Side-chain substitutions in a minibinder against a Streptomyces AMP-binding protein

Our target is an AMP-binding protein from Streptomyces, possibly just one domain of it: MELMKVSMDCVHEVFEEQVARTPDAAAVVIGERDTTYAELNARANRLARHLVAHGVRRGDTVGVLLERDTELVVAVLAVLKAGAGYTLFDPSLPAERVRAVASTAGVTRVVTLARYAGHWDGTPVRPVSVDAEAGVVAALEGGDLGRVAGPEDVACVMFTSGSTGVPKGVVAPHRAMAGTLTGQ

Our starting design is a 72-residue minibinder: MLIFEETEDEDGRLRIRVINEDDPNREISFTLTAADEDVDPGDFSEQDIWGLKALLALLLPGKPEPEDEEDN

A model of the two together, with the target as the first chain:
């Protein structure tokens, strides 16, 4: 197996190239909502700027505690555009389990909803509540940030439950993405 | 149009591969590499798999859409 070298780009940069090709196409269709590539990108850019303004930096791991919906996709893209790697938390799990994984992962920011903000009381984690902060985020610039991670930076971290008591993190840098995307 | 494949290599690493049936020269995969030991692909949550599939699907859209309204 050989990783394809399409990956001189980061995952979000490949996404940005697709936005340029098909801005008006449906990117995410969930339930009764269609979100175009242009709309998804602008929302992700605004949230990414919000994350950067609040201390997210290249190389950080940012948690995402959201339902499986368009906002989760926006948050993942925003984290990547901020130069960080994402890790997903399942909102159906007890708060104590979510906190334990976040502690092991060294997460200090979580993109989430206001109703989950209490998960983090008494911890060093600072939640970013996309619903409560929507007005501030909506006022931010929607254009691509231009400041990106490199292919060797972590894009994604997934934690296993670990029956041995310690969750194990599996990391994938941007270059773990392989394939022929630009063979148009 | 897009086919998603979840596989593991002989080292136990999870690979998620997306293939466009209408353009077989276009595909993308993402292989998760544990830093120091193999991880059983079945140990990943539905949340993690859903998120990665959603992200990869964005990178490899299907054929240009006809001018029809939304479908199921």
């Amino acid at each position: 197996m050989e990783l394809m070298k399409v990956s001189m780009d980061c995952v979000h940069e490949v996404f940005e190239e697709q936005v340029a090709r098909t801005p008006d196409a449906a990117a995410v269709v969930i339930g009764e909502r269609d979100t175009t590539y242009a709309e998804l990108n602008a929302r992700a850019n605004r949230l990414a700027r919000h994350l950067v303004a609040h201390g997210v930096r290249r190389g950080d791991t940012v948690g995402v505690l959201l339902e499986r919906d368009t906002e989760l996709v926006v948050a993942v893209l925003a984290v990547l555009k901020a130069g960080a790697g994402y890790t997903l938390f399942d909102p159906s799990l007890p708060a104590e389990r979510v906190r334990a994984v976040a502690s092991t992962a060294g997460v200090t920011r979580v993109v989430t909803l206001a109703r989950y903000a209490g998960h983090w009381d008494g911890t060093p984690v600072r939640p970013v509540s996309v619903d409560a902060e929507a007005g501030v985020v909506a006022a931010l610039e929607g254009g691509d940030l231009g400041r990106v991670a490199g292919p060797e930076d972590v894009a994604c971290v997934m934690f296993t439950s670990g029956s041995t008591g310690v969750p194990k993190g599996v990391v994938a840098p941007h270059r773990a993405m392989a394939g022929t995307l630009t063979g148009q | 149009m897009l086919i998603f494949e979840e596989t593991e290599d002989e080292d136990g690493r999870l690979r998620i591969r997306v293939i466009n049936e209408d353009d077989p020269n276009r595909e993308i995969s993402f292989t998760l590499t544990a830093a120091d030991e193999d991880v059983d692909p079945g140990d990943f949550s539905e949340q993690d798999i859903w998120g990665l599939k959603a992200l990869l699907a964005l990178l490899l859209p299907g054929k240009p859409e006809p001018e029809d309204e939304e479908d199921n």

Now the site. The binder's third strand forms backbone hydrogen bonds with target A176, A178 and T180. A loop then passes target K168, V170 and T160, and the binder's helix runs from target R68 and M158 to a nonpolar patch around target V11, F15 and L77.

Every structure and verdict here comes from a prediction model, and none from an experiment. Each candidate is built from the best design so far, the incumbent, and compared with it.

Candidate 1. We begin in the binder's third strand with E27S. The glutamate makes a backbone hydrogen bond to target T180. Predicted affinity is essentially unchanged, so the starting design remains the incumbent. Serine makes the same bond, which suggests that this position contributes mainly through its backbone.

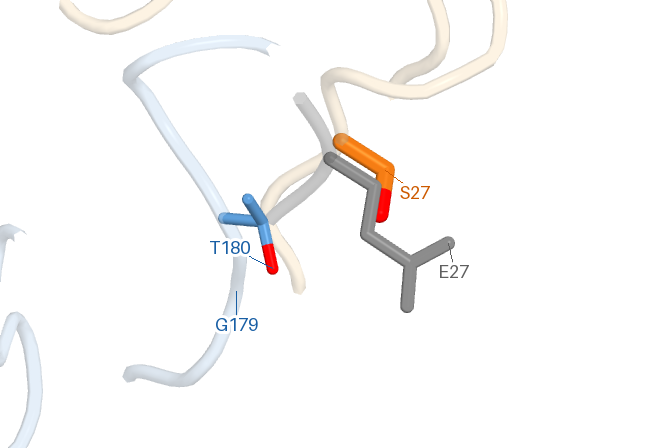
E27S near target G179 and T180, with the old side chain gray, the new one orange and target residues blue. Each close-up shows one of several predicted models, with close polar atoms joined by dashes; the text goes by what most predictions agree on, which may be fewer bonds.

Candidate 2. Next is E37P, in the binder's loop, where the glutamate lies against target K168 and forms a salt bridge with it. The calculation is indifferent, and the incumbent stays. Proline has no lasting contact with the target, so this particular salt bridge appears dispensable.

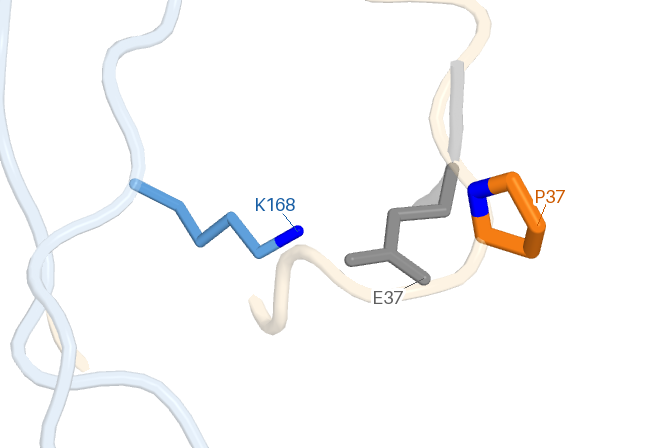
E37P beside target K168.

Candidate 3. R26Q sits at the start of the third strand, where arginine only grazes target Q18, T180 and L181. This candidate is predicted to bind better and becomes the incumbent. Glutamine rests against target L3 and hydrogen-bonds to target T182. Binder D36 and L60 also gain contacts, while P61 leaves target Q18. The shorter, neutral side chain probably settles more easily at this end of the strand.

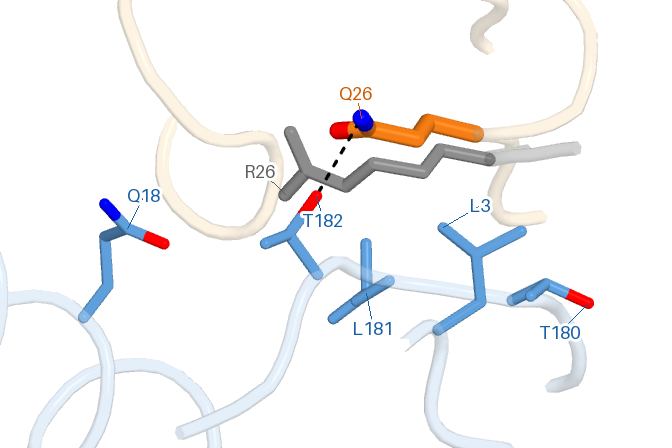
R26Q with target L3, Q18, T180, L181 and T182.

Candidate 4. At the strand's other end we have A34V, replacing an alanine that just brushes target V170. The predicted effect is negative, and we keep alanine. Valine finds no stable contact, and binder Q26 loses its hydrogen bond to target T182. Valine usually suits a strand, and the local contacts do not really explain the result.

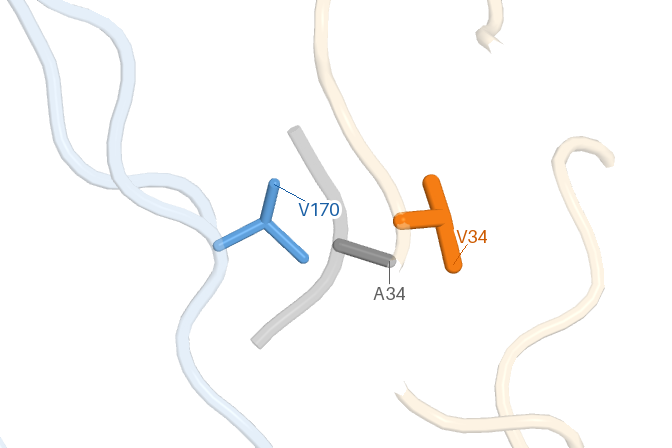
A34V beside target V170.

Candidate 5. Consider D36E/L58H. In the binder's loop, D36 forms a salt bridge with target K168. In its helix, L58 nestles among target F15, A27, L40 and L77, with a backbone hydrogen bond to target Y37. The pair is predicted to bind more weakly and is dropped. Glutamate loses the lysine, while histidine moves to target A27, V28 and V73, hydrogen-bonding to the A27 backbone. A polar ring may fit poorly in leucine's oily pocket, but either substitution could be responsible.

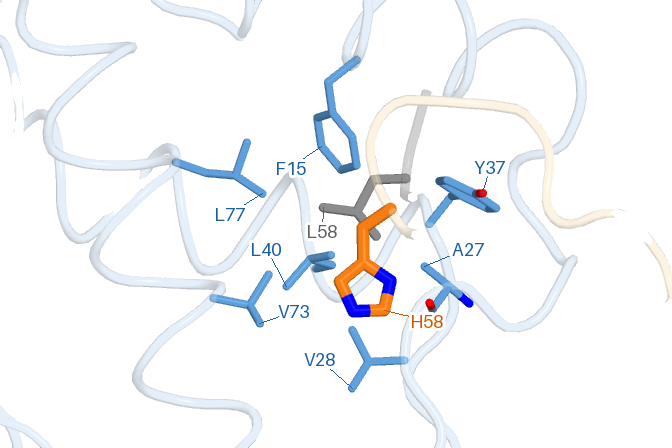
L58H among target F15, A27, V28, Y37, L40, V73 and L77.

Candidate 6. F30L/Q47N changes both strand and helix. Binder F30 covers target A172, A176 and M177. Binder Q47 hydrogen-bonds to target R68 and the L66 backbone, and leans on target L88 and D90. Predicted affinity is lower, so neither is kept. Leucine retains the ring's three partners, but asparagine holds only R68, and binder E46 loses its salt bridge to that arginine. The shorter reach of asparagine is a plausible cause, though leucine's smaller surface may also matter.

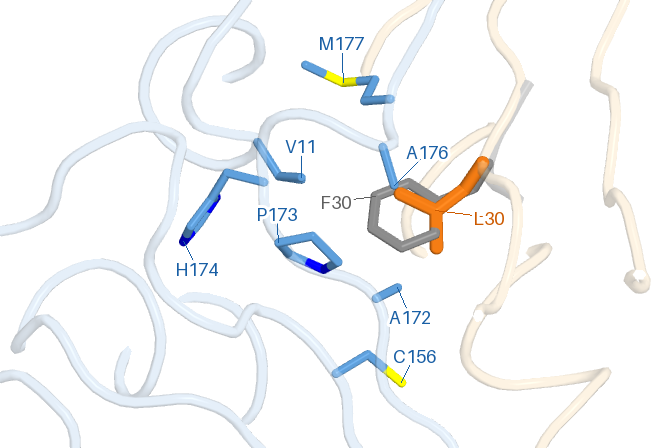
F30L with target V11, C156, A172, P173, H174, A176 and M177.

Candidate 7. Q26L/D48L replaces two polar binder residues: Q26, which contacts target L3 and T182, and D48, a helix residue against target M158. The calculation disfavors the combination, and the incumbent holds. L26 reaches target L181 but has no side-chain group to hydrogen-bond with T182. L48 still meets M158, while binder L52 loses that methionine and F44 loses target T160. The added nonpolar surface apparently fails to compensate, and we cannot divide the cost between the two.

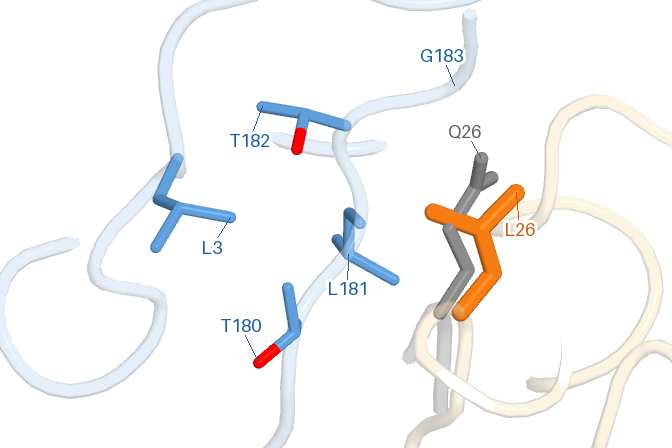
Q26L near target L3, T180, L181, T182 and G183.

Candidate 8. D48Q changes that same aspartate beside target M158, this time alone. The design is predicted to bind worse and is set aside. Glutamine keeps M158 and even adds a hydrogen bond to the backbone of target F159. However, binder L52 again loses M158, D36 loses its salt bridge, and Q26 its hydrogen bond. Perhaps a bulkier side chain here displaces its neighbors, so an extra hydrogen bond need not be a net gain.

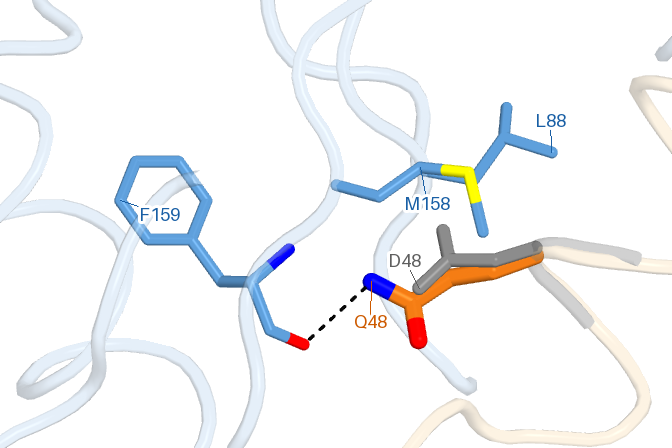
D48Q with target L88, M158 and F159.

Candidate 9. Back in the binder's loop, D38S replaces an aspartate that only skims target S163, T164 and K168. Predicted affinity falls, and aspartate stays. Serine has no persistent target contact, and binder L55 and L60 lose their contacts with target L77 and L181, respectively. A negative charge near the lysine may help even without close contact.

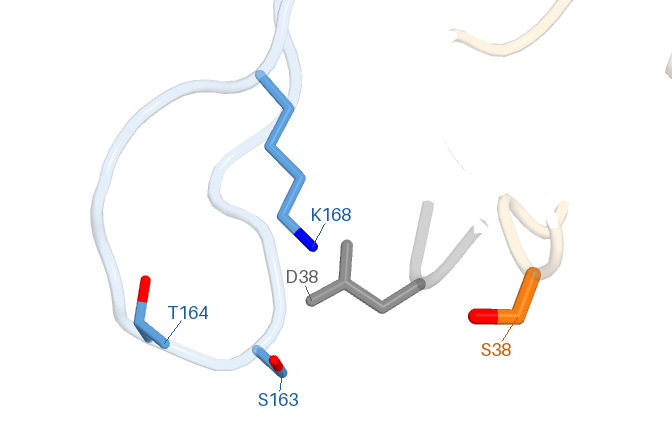
D38S near target S163, T164 and K168.

Candidate 10. With F30D we return to the strand's aromatic ring over target A172, A176 and M177. This candidate is predicted to bind far more weakly and is discarded. Aspartate keeps only M177, the binder shifts, and the backbone hydrogen bonds to target A178 and T180 disappear. Burying a charge on a nonpolar surface is costly, and here it probably undermines the strand pairing.

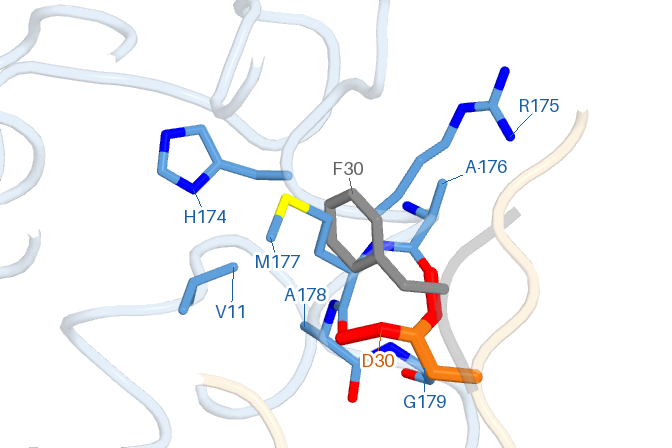
F30D with target V11, H174, R175, A176, M177, A178 and G179.

Candidate 11. A34W/K63E involves two binder residues with only fleeting contacts: the strand's A34 with target V170, and K63, in the tail beyond the helix, with target A26. The pair is predicted to bind more tightly and becomes the incumbent. Tryptophan lies against V170, while E63 makes no regular contact. Binder L32 also reaches V170, F30 gains target A155, and D38 takes over from D36 in nestling against target K168. The broad ring may cover a surface that valine could not reach, although the charge reversal could also contribute.

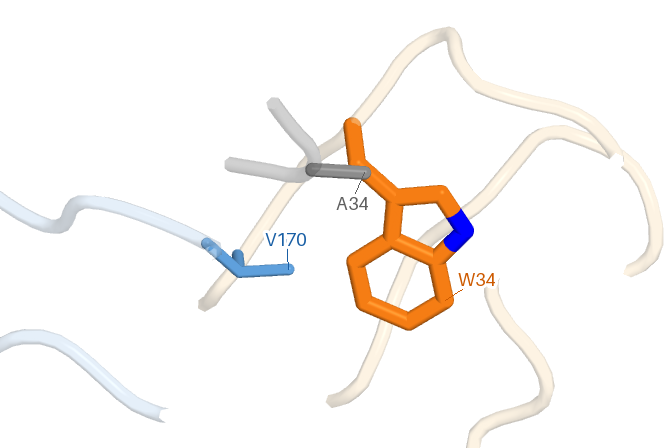
A34W beside target V170.

Candidate 12. P64I alters a proline in the binder's tail that has no consistent target contact. The predicted effect is negative, so proline remains. Isoleucine has no such contact either, and the distant binder F30 loses target A155. Proline may restrain the tail, but the contacts offer no clear explanation.

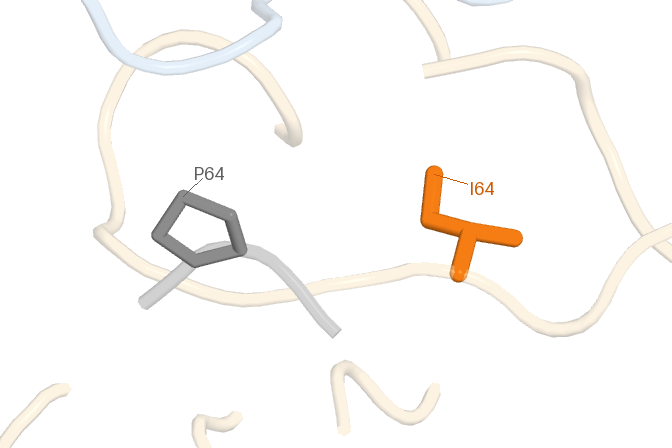
P64I, with the old binder laid onto the new pose and no target residue close enough to draw.

Candidate 13. T33R/W34P changes adjacent strand positions, where binder T33 grazes target V170 and W34 rests on it. This version is predicted to bind worse and is not carried forward. Arginine merely brushes target V170 and V171, and proline makes no lasting contact. The contacts that binder F30, L32 and D38 gained in candidate 11 vanish. That fits a useful role for tryptophan, but proline also disrupts strands, and arginine may share the cost.

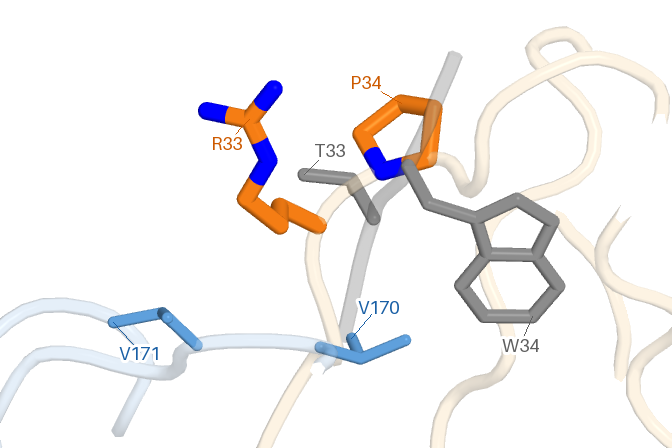
T33R/W34P near target V170 and V171.

Candidate 14. In L32F/T33R, the same threonine near target V170 changes along with binder L32, which spans target M158 and V170. Predicted affinity is much lower, and the incumbent stands. Phenylalanine trades V170 for target A172, arginine ends up near the similarly charged target R175, and the backbone bonds to target A178 and T180 are lost. Crowding, repulsion or both could be prying the strand away.

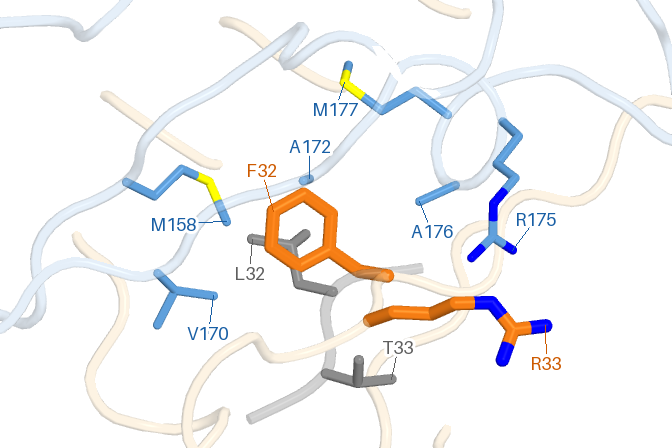
L32F/T33R with target M158, V170, A172, R175, A176 and M177.

Candidate 15. I28G removes a strand side chain that now sits against target V6 and L181. The calculation strongly disfavors it, so isoleucine is retained. Glycine makes only glancing contact with target T180 and L181, and the flanking binder residues E27 and S29 lose their backbone bonds to the target. Isoleucine probably supplies both nonpolar contact and a preference for strand geometry, and glycine offers neither.

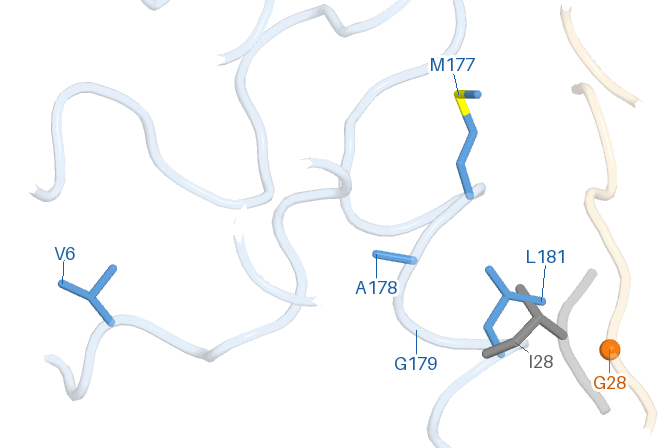
I28G with target V6, M177, A178, G179 and L181.

Candidate 16. N25D lies in the binder loop just before the strand, where asparagine touches target L3. It is predicted to bind about as well as the incumbent, which stays. Aspartate leaves L3 and only skims target T180, and binder F30 loses target A155. Neither lost contact seems essential.

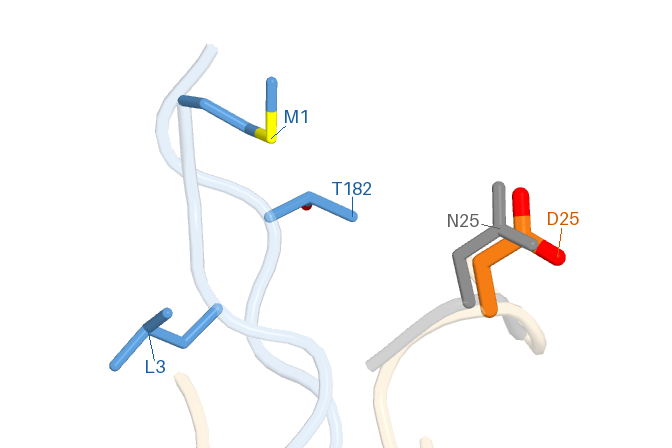
N25D near target M1, L3 and T182.

Candidate 17. S29G/D48K combines a strand substitution with one in the helix. Binder S29 makes a backbone hydrogen bond to target A178, and D48 lies against target M158. The predicted effect is strongly negative, and both are rejected. Glycine keeps the backbone bond, and lysine touches M158 and target F159. Elsewhere, binder N25 loses target L3, I28 trades target L181 for M177, and F30 trades target A155 for V11. A looser strand, or a long positive side chain at 48, could be behind this rearrangement.

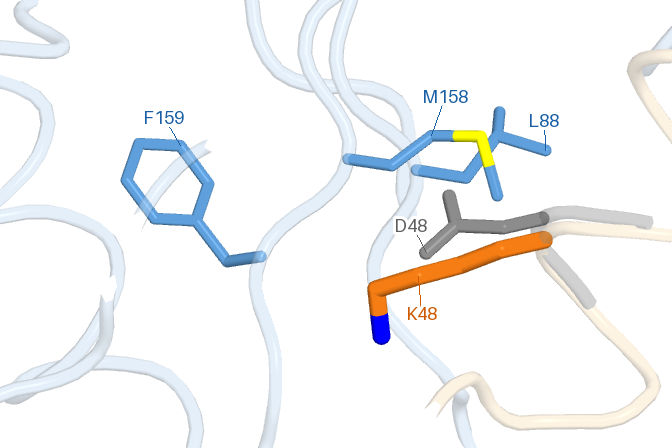
D48K with target L88, M158 and F159.

The best design overall is therefore candidate 11, which carries R26Q/A34W/K63E and is predicted to bind far better than the starting design: MLIFEETEDEDGRLRIRVINEDDPNQEISFTLTWADEDVDPGDFSEQDIWGLKALLALLLPGEPEPEDEEDN

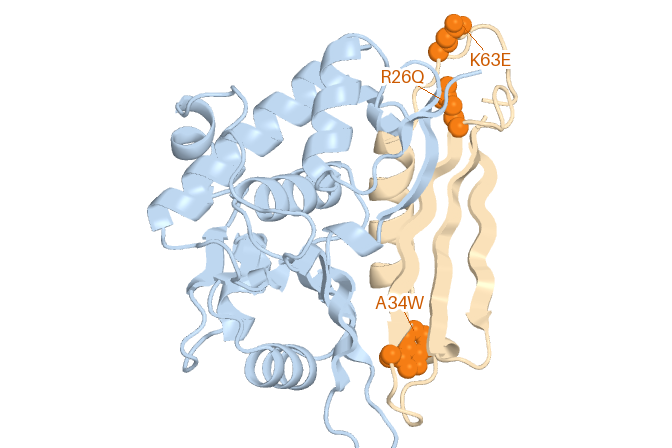
The final complex, with the target pale blue, the binder pale orange and the side chains that differ from the start as orange spheres.

So what does this target want? The predictions favor a binder strand whose positions 27, 29 and 31 pair through their backbones with target T180, A178 and A176. Alternating with them are nonpolar side chains: isoleucine at 28, phenylalanine at 30 and leucine at 32. Glutamine is favored at 26, although its hydrogen bond to target T182 comes and goes. Tryptophan at 34 covers target V170, with the caveat that it arrived together with K63E.

In the binder's loop, the favored design has aspartates at 36 and 38 facing target K168, while 37 is tolerant. Its helix keeps Q47 reaching target L66 and R68, the short D48 beside target M158, and leucines at 55, 58 and 59 on the nonpolar patch, though of these only position 48 is tested alone.

The clearest things to avoid are a buried charge at binder position 30 and glycine at 28. The predictions also disfavor valine at 34, serine at 38, glutamine at 48 and isoleucine at 64. On evidence from pairs only, be wary of glycine at 29, a ring at 32, arginine at 33, proline at 34, other bulky residues at 48 and histidine at 58.